Target, dynein light chain from Opisthokonta: MAEDLKVVIKSVDMGEEMQSEAIEVTTQAVKQSVQEKDMAAHIKREFDKKYQPTWHCIVGKSFGSYVTHETKHFIYFYIGNLAVLLFKSG

Starting nanobody (both chains are numbered sequentially): QVQLAESGGGLVQAGGSLRLSCAASGRTFNLILQGWFRQAPGKERDFVAGILVRSGYTYYADSVKGRFTITRDNYKNTLYLQMDSLKPEDTAVYYCKGSVYKPSRGEGEDVWGQGTLVTVSS

Every structure and outcome here comes from computational prediction rather than experiment.

## Variant 1: L33R

The predicted outcome of L33R, compared with the starting nanobody, was a large loss of binding. Leu33, in the binder's CDR1, had packed against target Lys31, whereas the arginine variant could not be reliably placed on the target. A positive charge beside that lysine may have been repelled.

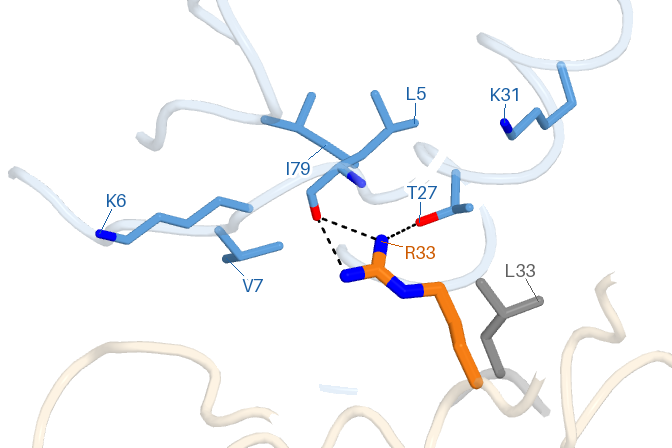
L33R near target Leu5, Thr27 and Lys31, with the old side chain gray, the new one orange and target residues blue. These views use one predicted model apiece and draw its polar contacts as dashes; the text counts only contacts that most of the models share.

## Variant 2: I32L/G106N

With I32L/G106N, modelled binding dropped sharply. Ile32 in CDR1 had rested on target helix residues Ser20, Ile23 and Glu24, and Gly106 in CDR3 had hydrogen-bonded, backbone to backbone, with target Ile9. No dependable complex emerged, and the loss could not be assigned to either mutation.

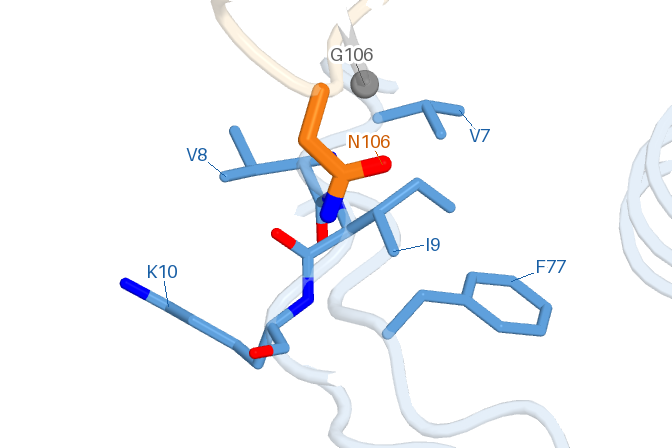
G106N near target Val8, Ile9 and Lys10, with the variant overlaid on the earlier pose.

## Variant 3: S99F/G106L

In terms of predicted binding, S99F/G106L was an improvement. Both sites lay in CDR3. Ser99 had made no lasting contact, but Phe99 packed against target Leu5 and Val7. Leu106 kept the backbone hydrogen bond to target Ile9 and added packing against it.

Covering these nonpolar residues probably outweighed losses elsewhere, including the hydrogen bond from binder Tyr59 to target Lys31, although the share of each mutation was unknown. This variant became the parent sequence.

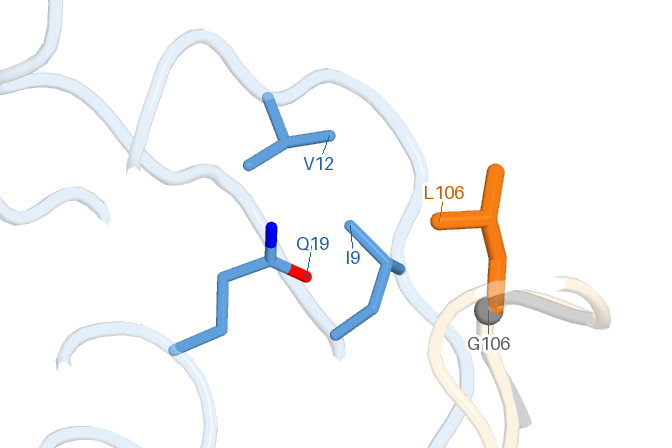
G106L beside target Ile9, Val12 and Gln19.

## Variant 4: L52Y

In this binder, L52Y reduced predicted binding. Tyr52 in CDR2 touched the same target helix residues as the leucine had: Glu24, Thr27 and Gln28. However, binder Tyr57 lost its packing on target Gln28, and binder Asn30 its hydrogen bond to target Ser20. The larger ring may have disturbed the fit along the helix. Leu52 was retained.

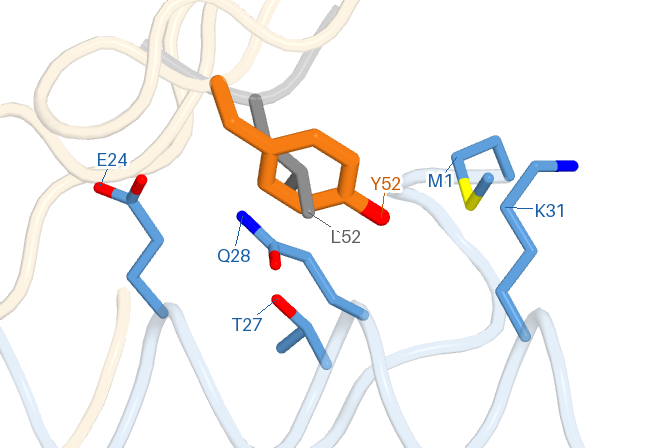
L52Y beside target Glu24, Thr27 and Gln28.

## Variant 5: Y57R

With Y57R, the target was expected to be held about as tightly as before. Tyr57 in CDR2 had packed against target Gln28 and Gln32, while arginine reached only Gln28. Its long side chain apparently substituted adequately for the ring, but the parent sequence was kept.

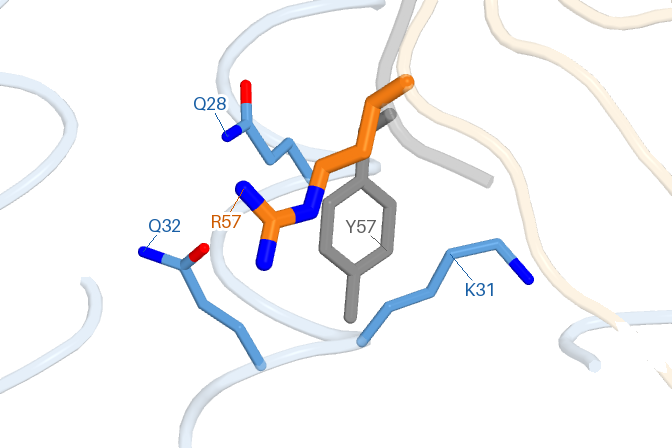
Y57R near target Gln28, Lys31 and Gln32.

## Variant 6: Y59L

Y59L gave essentially no change in computed affinity. Leucine at this CDR2 position packed against target Lys31 as tyrosine had, suggesting that either could lie along the lysine's hydrocarbon stem. The mutation was not carried forward.

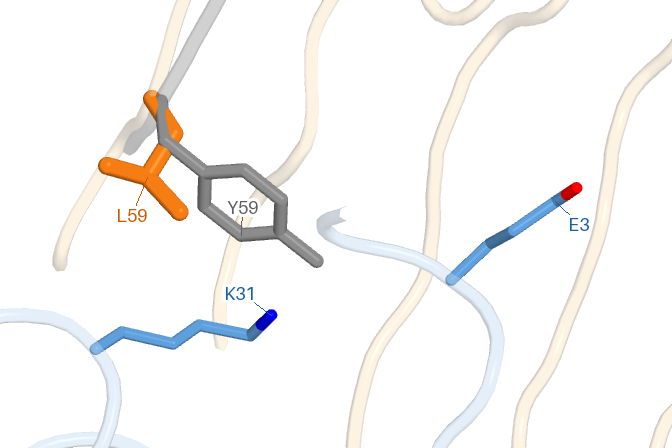
Y59L near target Glu3 and Lys31.

## Variant 7: F99R

Against the parent sequence, the predicted outcome of F99R was a large loss. The binder exchanged the packing of Phe99 on target Leu5 and Val7 for hydrogen bonds from arginine to the backbone of target Glu3 and Leu5. Binder Asn30 and Ile32 also lost contact with target Ser20. The new bonds probably could not compensate for bringing a charge to a nonpolar patch, and Phe99 stayed.

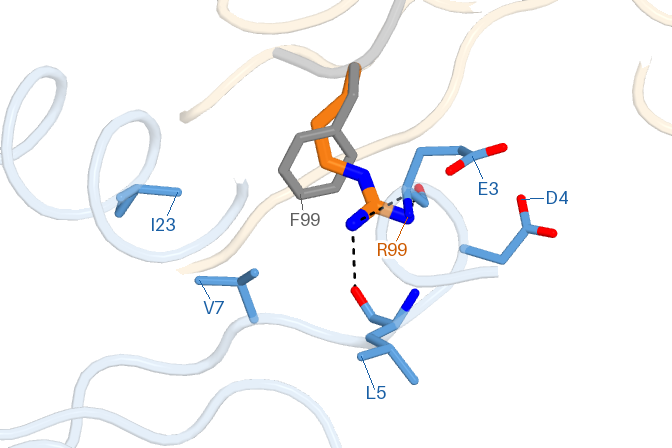
F99R near target Glu3, Leu5 and Val7.

## Variant 8: L52F/L106V

Modelled binding fell steeply with L52F/L106V. Binder Leu52 had packed on the target helix and Leu106 on target Ile9, but the variant had no reliable binding orientation. A ring at position 52 might have fitted poorly, as suggested by L52Y, or the shorter, β-branched valine might have suited position 106 less well. The effects could not be separated, and both leucines were kept.

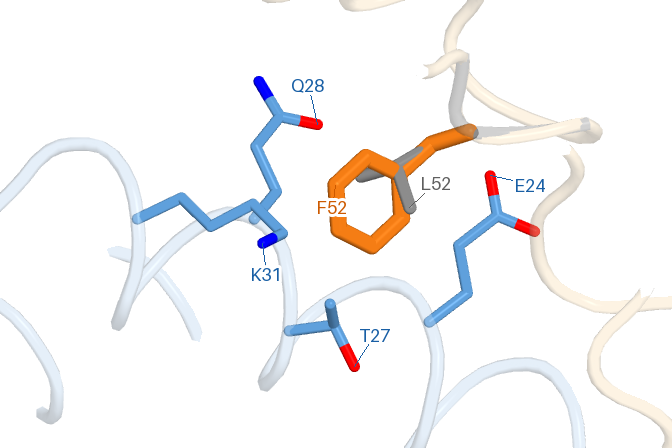
L52F near target Glu24, Thr27 and Gln28, with the variant overlaid on the earlier pose.

## Variant 9: Y101P

Y101P was a long step backward in predicted binding. Tyr101 in CDR3 had spanned target strand and helix, packing on Ile9, Gln19 and Ile23 and hydrogen-bonding to Gln19. With proline, no trustworthy complex was obtained. Losing the ring and its hydroxyl was a likely cause, and proline may also have distorted the loop. Tyr101 remained.

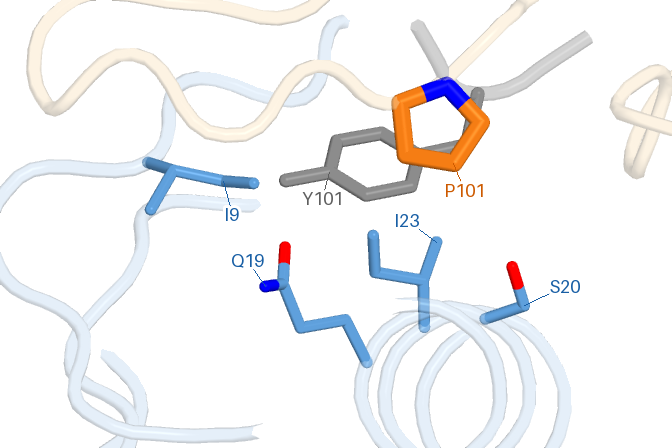
Y101P beside target Ile9, Gln19 and Ile23.

## Variant 10: L33E

In this binder, L33E boosted predicted binding. In the parent sequence, Leu33 only grazed target Leu5 and Thr27. Glutamate formed a salt bridge with target Lys31, packed against Met1 and hydrogen-bonded to its backbone. Binder framework residues Phe37 and Phe47 also gained contact with Met1, although Phe99 lost its packing on target Leu5.

Together with L33R, this suggested that charge mattered here, with an acid complementing the lysine that a base would repel. The variant became the new parent sequence.

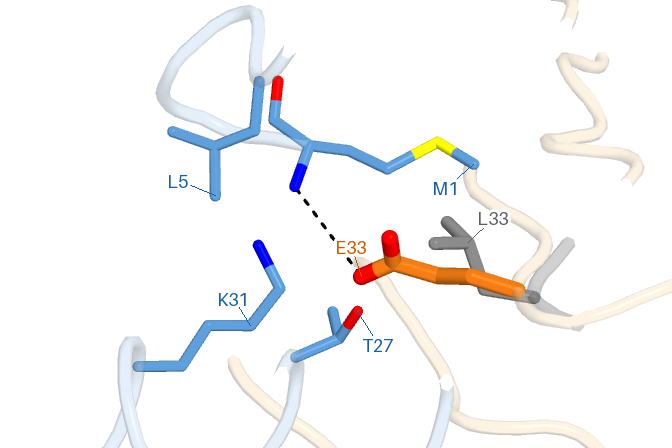
L33E near target Met1, Thr27 and Lys31.

## Variant 11: V53I

V53I was expected to leave the grip on the target about the same. Valine and isoleucine at this CDR2 position both merely brushed target Glu24, so the added carbon had little to pack against. Val53 was kept.

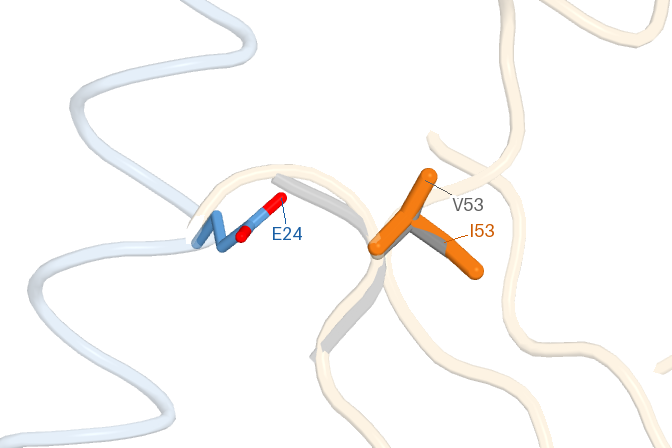
V53I near target Glu24.

## Variant 12: Y57G

Y57G produced a loss in computed affinity. Glycine gave up the packing of Tyr57 on target Gln28 and Gln32. The hydrogen bonds from binder Ser55 to target Gln28 and from binder Tyr59 to target Lys31 also disappeared. Since arginine had been tolerated, the position seemed to need a substantial side chain, though not necessarily an aromatic one. The mutation was dropped.

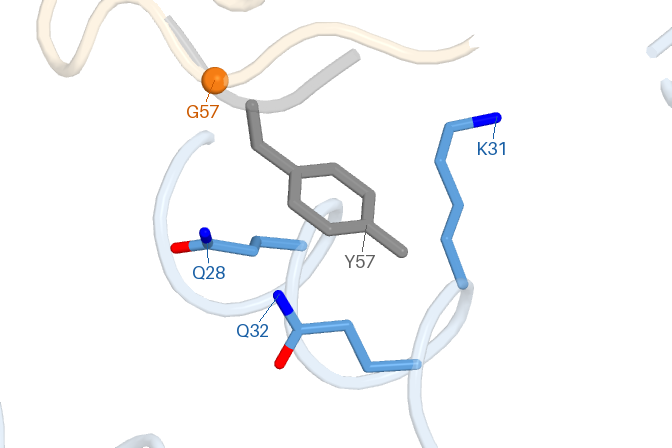
Y57G near target Gln28, Lys31 and Gln32.

## Variant 13: G108T

Relative to the parent sequence, the predicted outcome of G108T was a gain. Gly108 in CDR3 had met target Val7 only through backbone hydrogen bonding. Threonine preserved this pairing, added a side-chain hydrogen bond to the Val7 backbone and packed against the valine. Threonine favors extended strand conformations, which may also have helped.

Nearby, binder Glu107 gained packing on target Lys6, and binder Phe99 shifted from target Val7 to Asp4. Binder Glu33 now lay near the like-charged Asp4, but any penalty was apparently outweighed. This variant became the parent sequence.

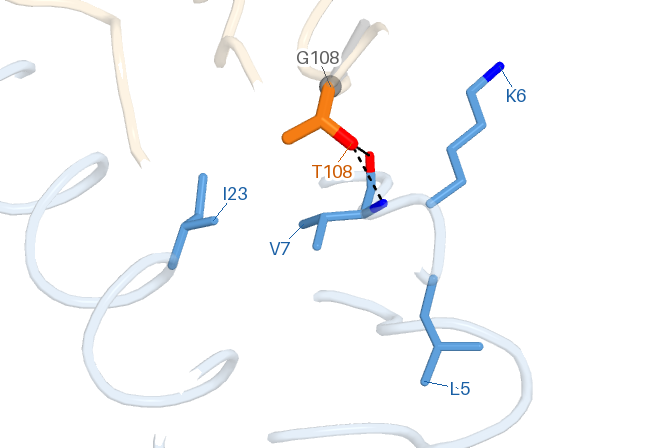
G108T beside target Lys6, Val7 and Ile23.

## Variant 14: Y57F/Y101S

With Y57F/Y101S, binding dropped sharply in the model. Binder Phe57 preserved the packing on target Gln28 and Gln32. Ser101, however, only skimmed target Ser20 and Ile23, losing the tyrosine's packing and its hydrogen bond to Gln19. These contacts and the Y101P result pointed toward position 101, although neither mutation was tested alone. Both tyrosines were retained.

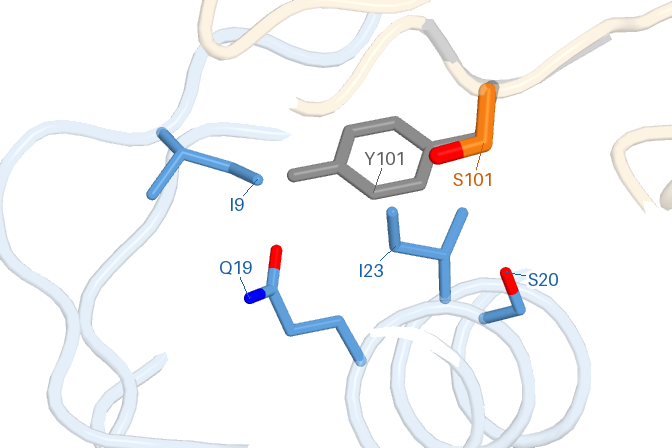
Y101S near target Ile9, Gln19, Ser20 and Ile23.

## Variant 15: E109D

E109D was neither a gain nor a loss in predicted binding. Neither acid at this CDR3 position made lasting contact with the target, so shortening the side chain probably mattered little. Glu109 was kept.

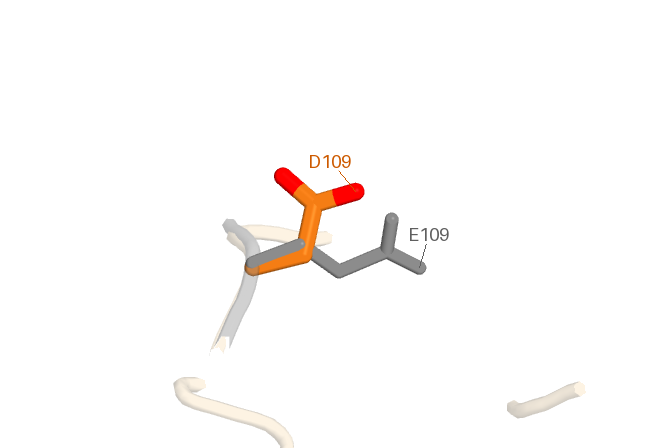
E109D, with no target residue close enough to be shown.

## Variant 16: Q34E

Q34E did not appreciably alter modelled binding. Glutamine and glutamate at this CDR1 position both lay at the fringe of target Met1. Unlike Glu33, the new acid formed no salt bridge with the target, and it was not adopted.

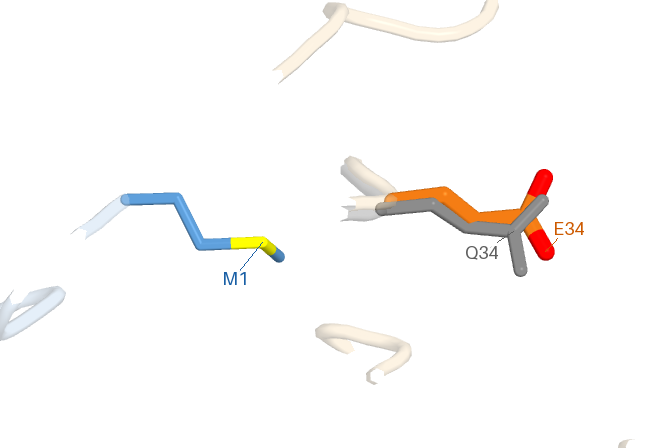
Q34E near target Met1.

## Variant 17: V53Y

With V53Y, the target was expected to be held about equally tightly. Even tyrosine made only glancing contact with target Glu24. As with V53I, extra bulk seemed to find no useful surface, and the valine stayed.

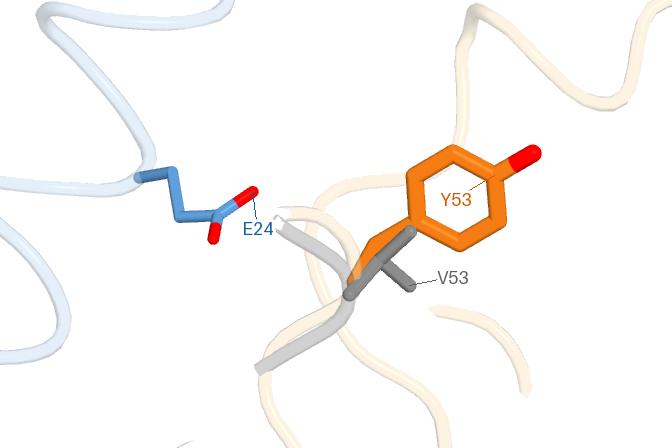
V53Y near target Glu24.

## Variant 18: F29S

F29S brought no real change in computed affinity. Phe29 in CDR1 had packed against target Glu17, whereas serine made no steady contact. Binder Arg54 also exchanged a salt bridge with target Glu21 for one with Glu17. The ring's contact with a charged residue may have contributed little, and the parent sequence was unchanged.

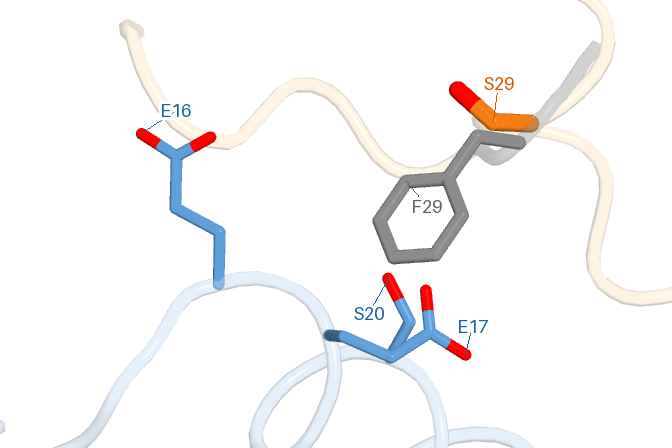
F29S near target Glu16, Glu17 and Ser20.

## What the target favors

The best design was variant 13, which carried L33E/S99F/G106L/G108T. Its complex was modelled with confidence, and its predicted binding was far better than that of the starting nanobody.

Final sequence: QVQLAESGGGLVQAGGSLRLSCAASGRTFNLIEQGWFRQAPGKERDFVAGILVRSGYTYYADSVKGRFTITRDNYKNTLYLQMDSLKPEDTAVYYCKGFVYKPSRLETEDVWGQGTLVTVSS

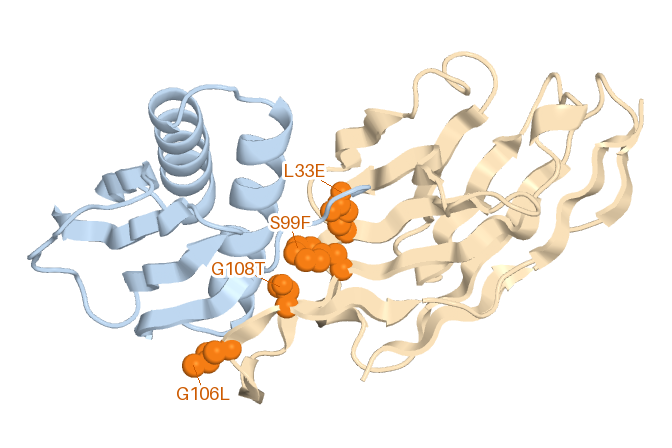
The final complex, with the target pale blue, the binder pale orange and the mutated side chains as orange spheres.

Along the target strand containing Val7 and Ile9, the predictions favored CDR3 residues that kept their backbone hydrogen bonds while adding side-chain packing. Thr108 did this alone, and Leu106 did so in a variant that also introduced Phe99. They also favored a large aromatic residue at binder position 101, where tyrosine linked target Ile9 to Gln19 and Ile23.

On the target helix, the predictions favored an acid at binder position 33 to pair with Lys31, leucine over tyrosine at 52, and a sizable side chain at 57 against Gln28. Binder Ile32 and Arg54 also lay on this helix, the latter forming salt bridges with its glutamates, but neither was tested individually. Binder positions 29, 34, 53, 59 and 109 tolerated the substitutions tried without benefiting from them.

The predictions argued against arginine at binder positions 33 and 99, a ring at 52, glycine at 57, and proline or, less certainly, serine at 101.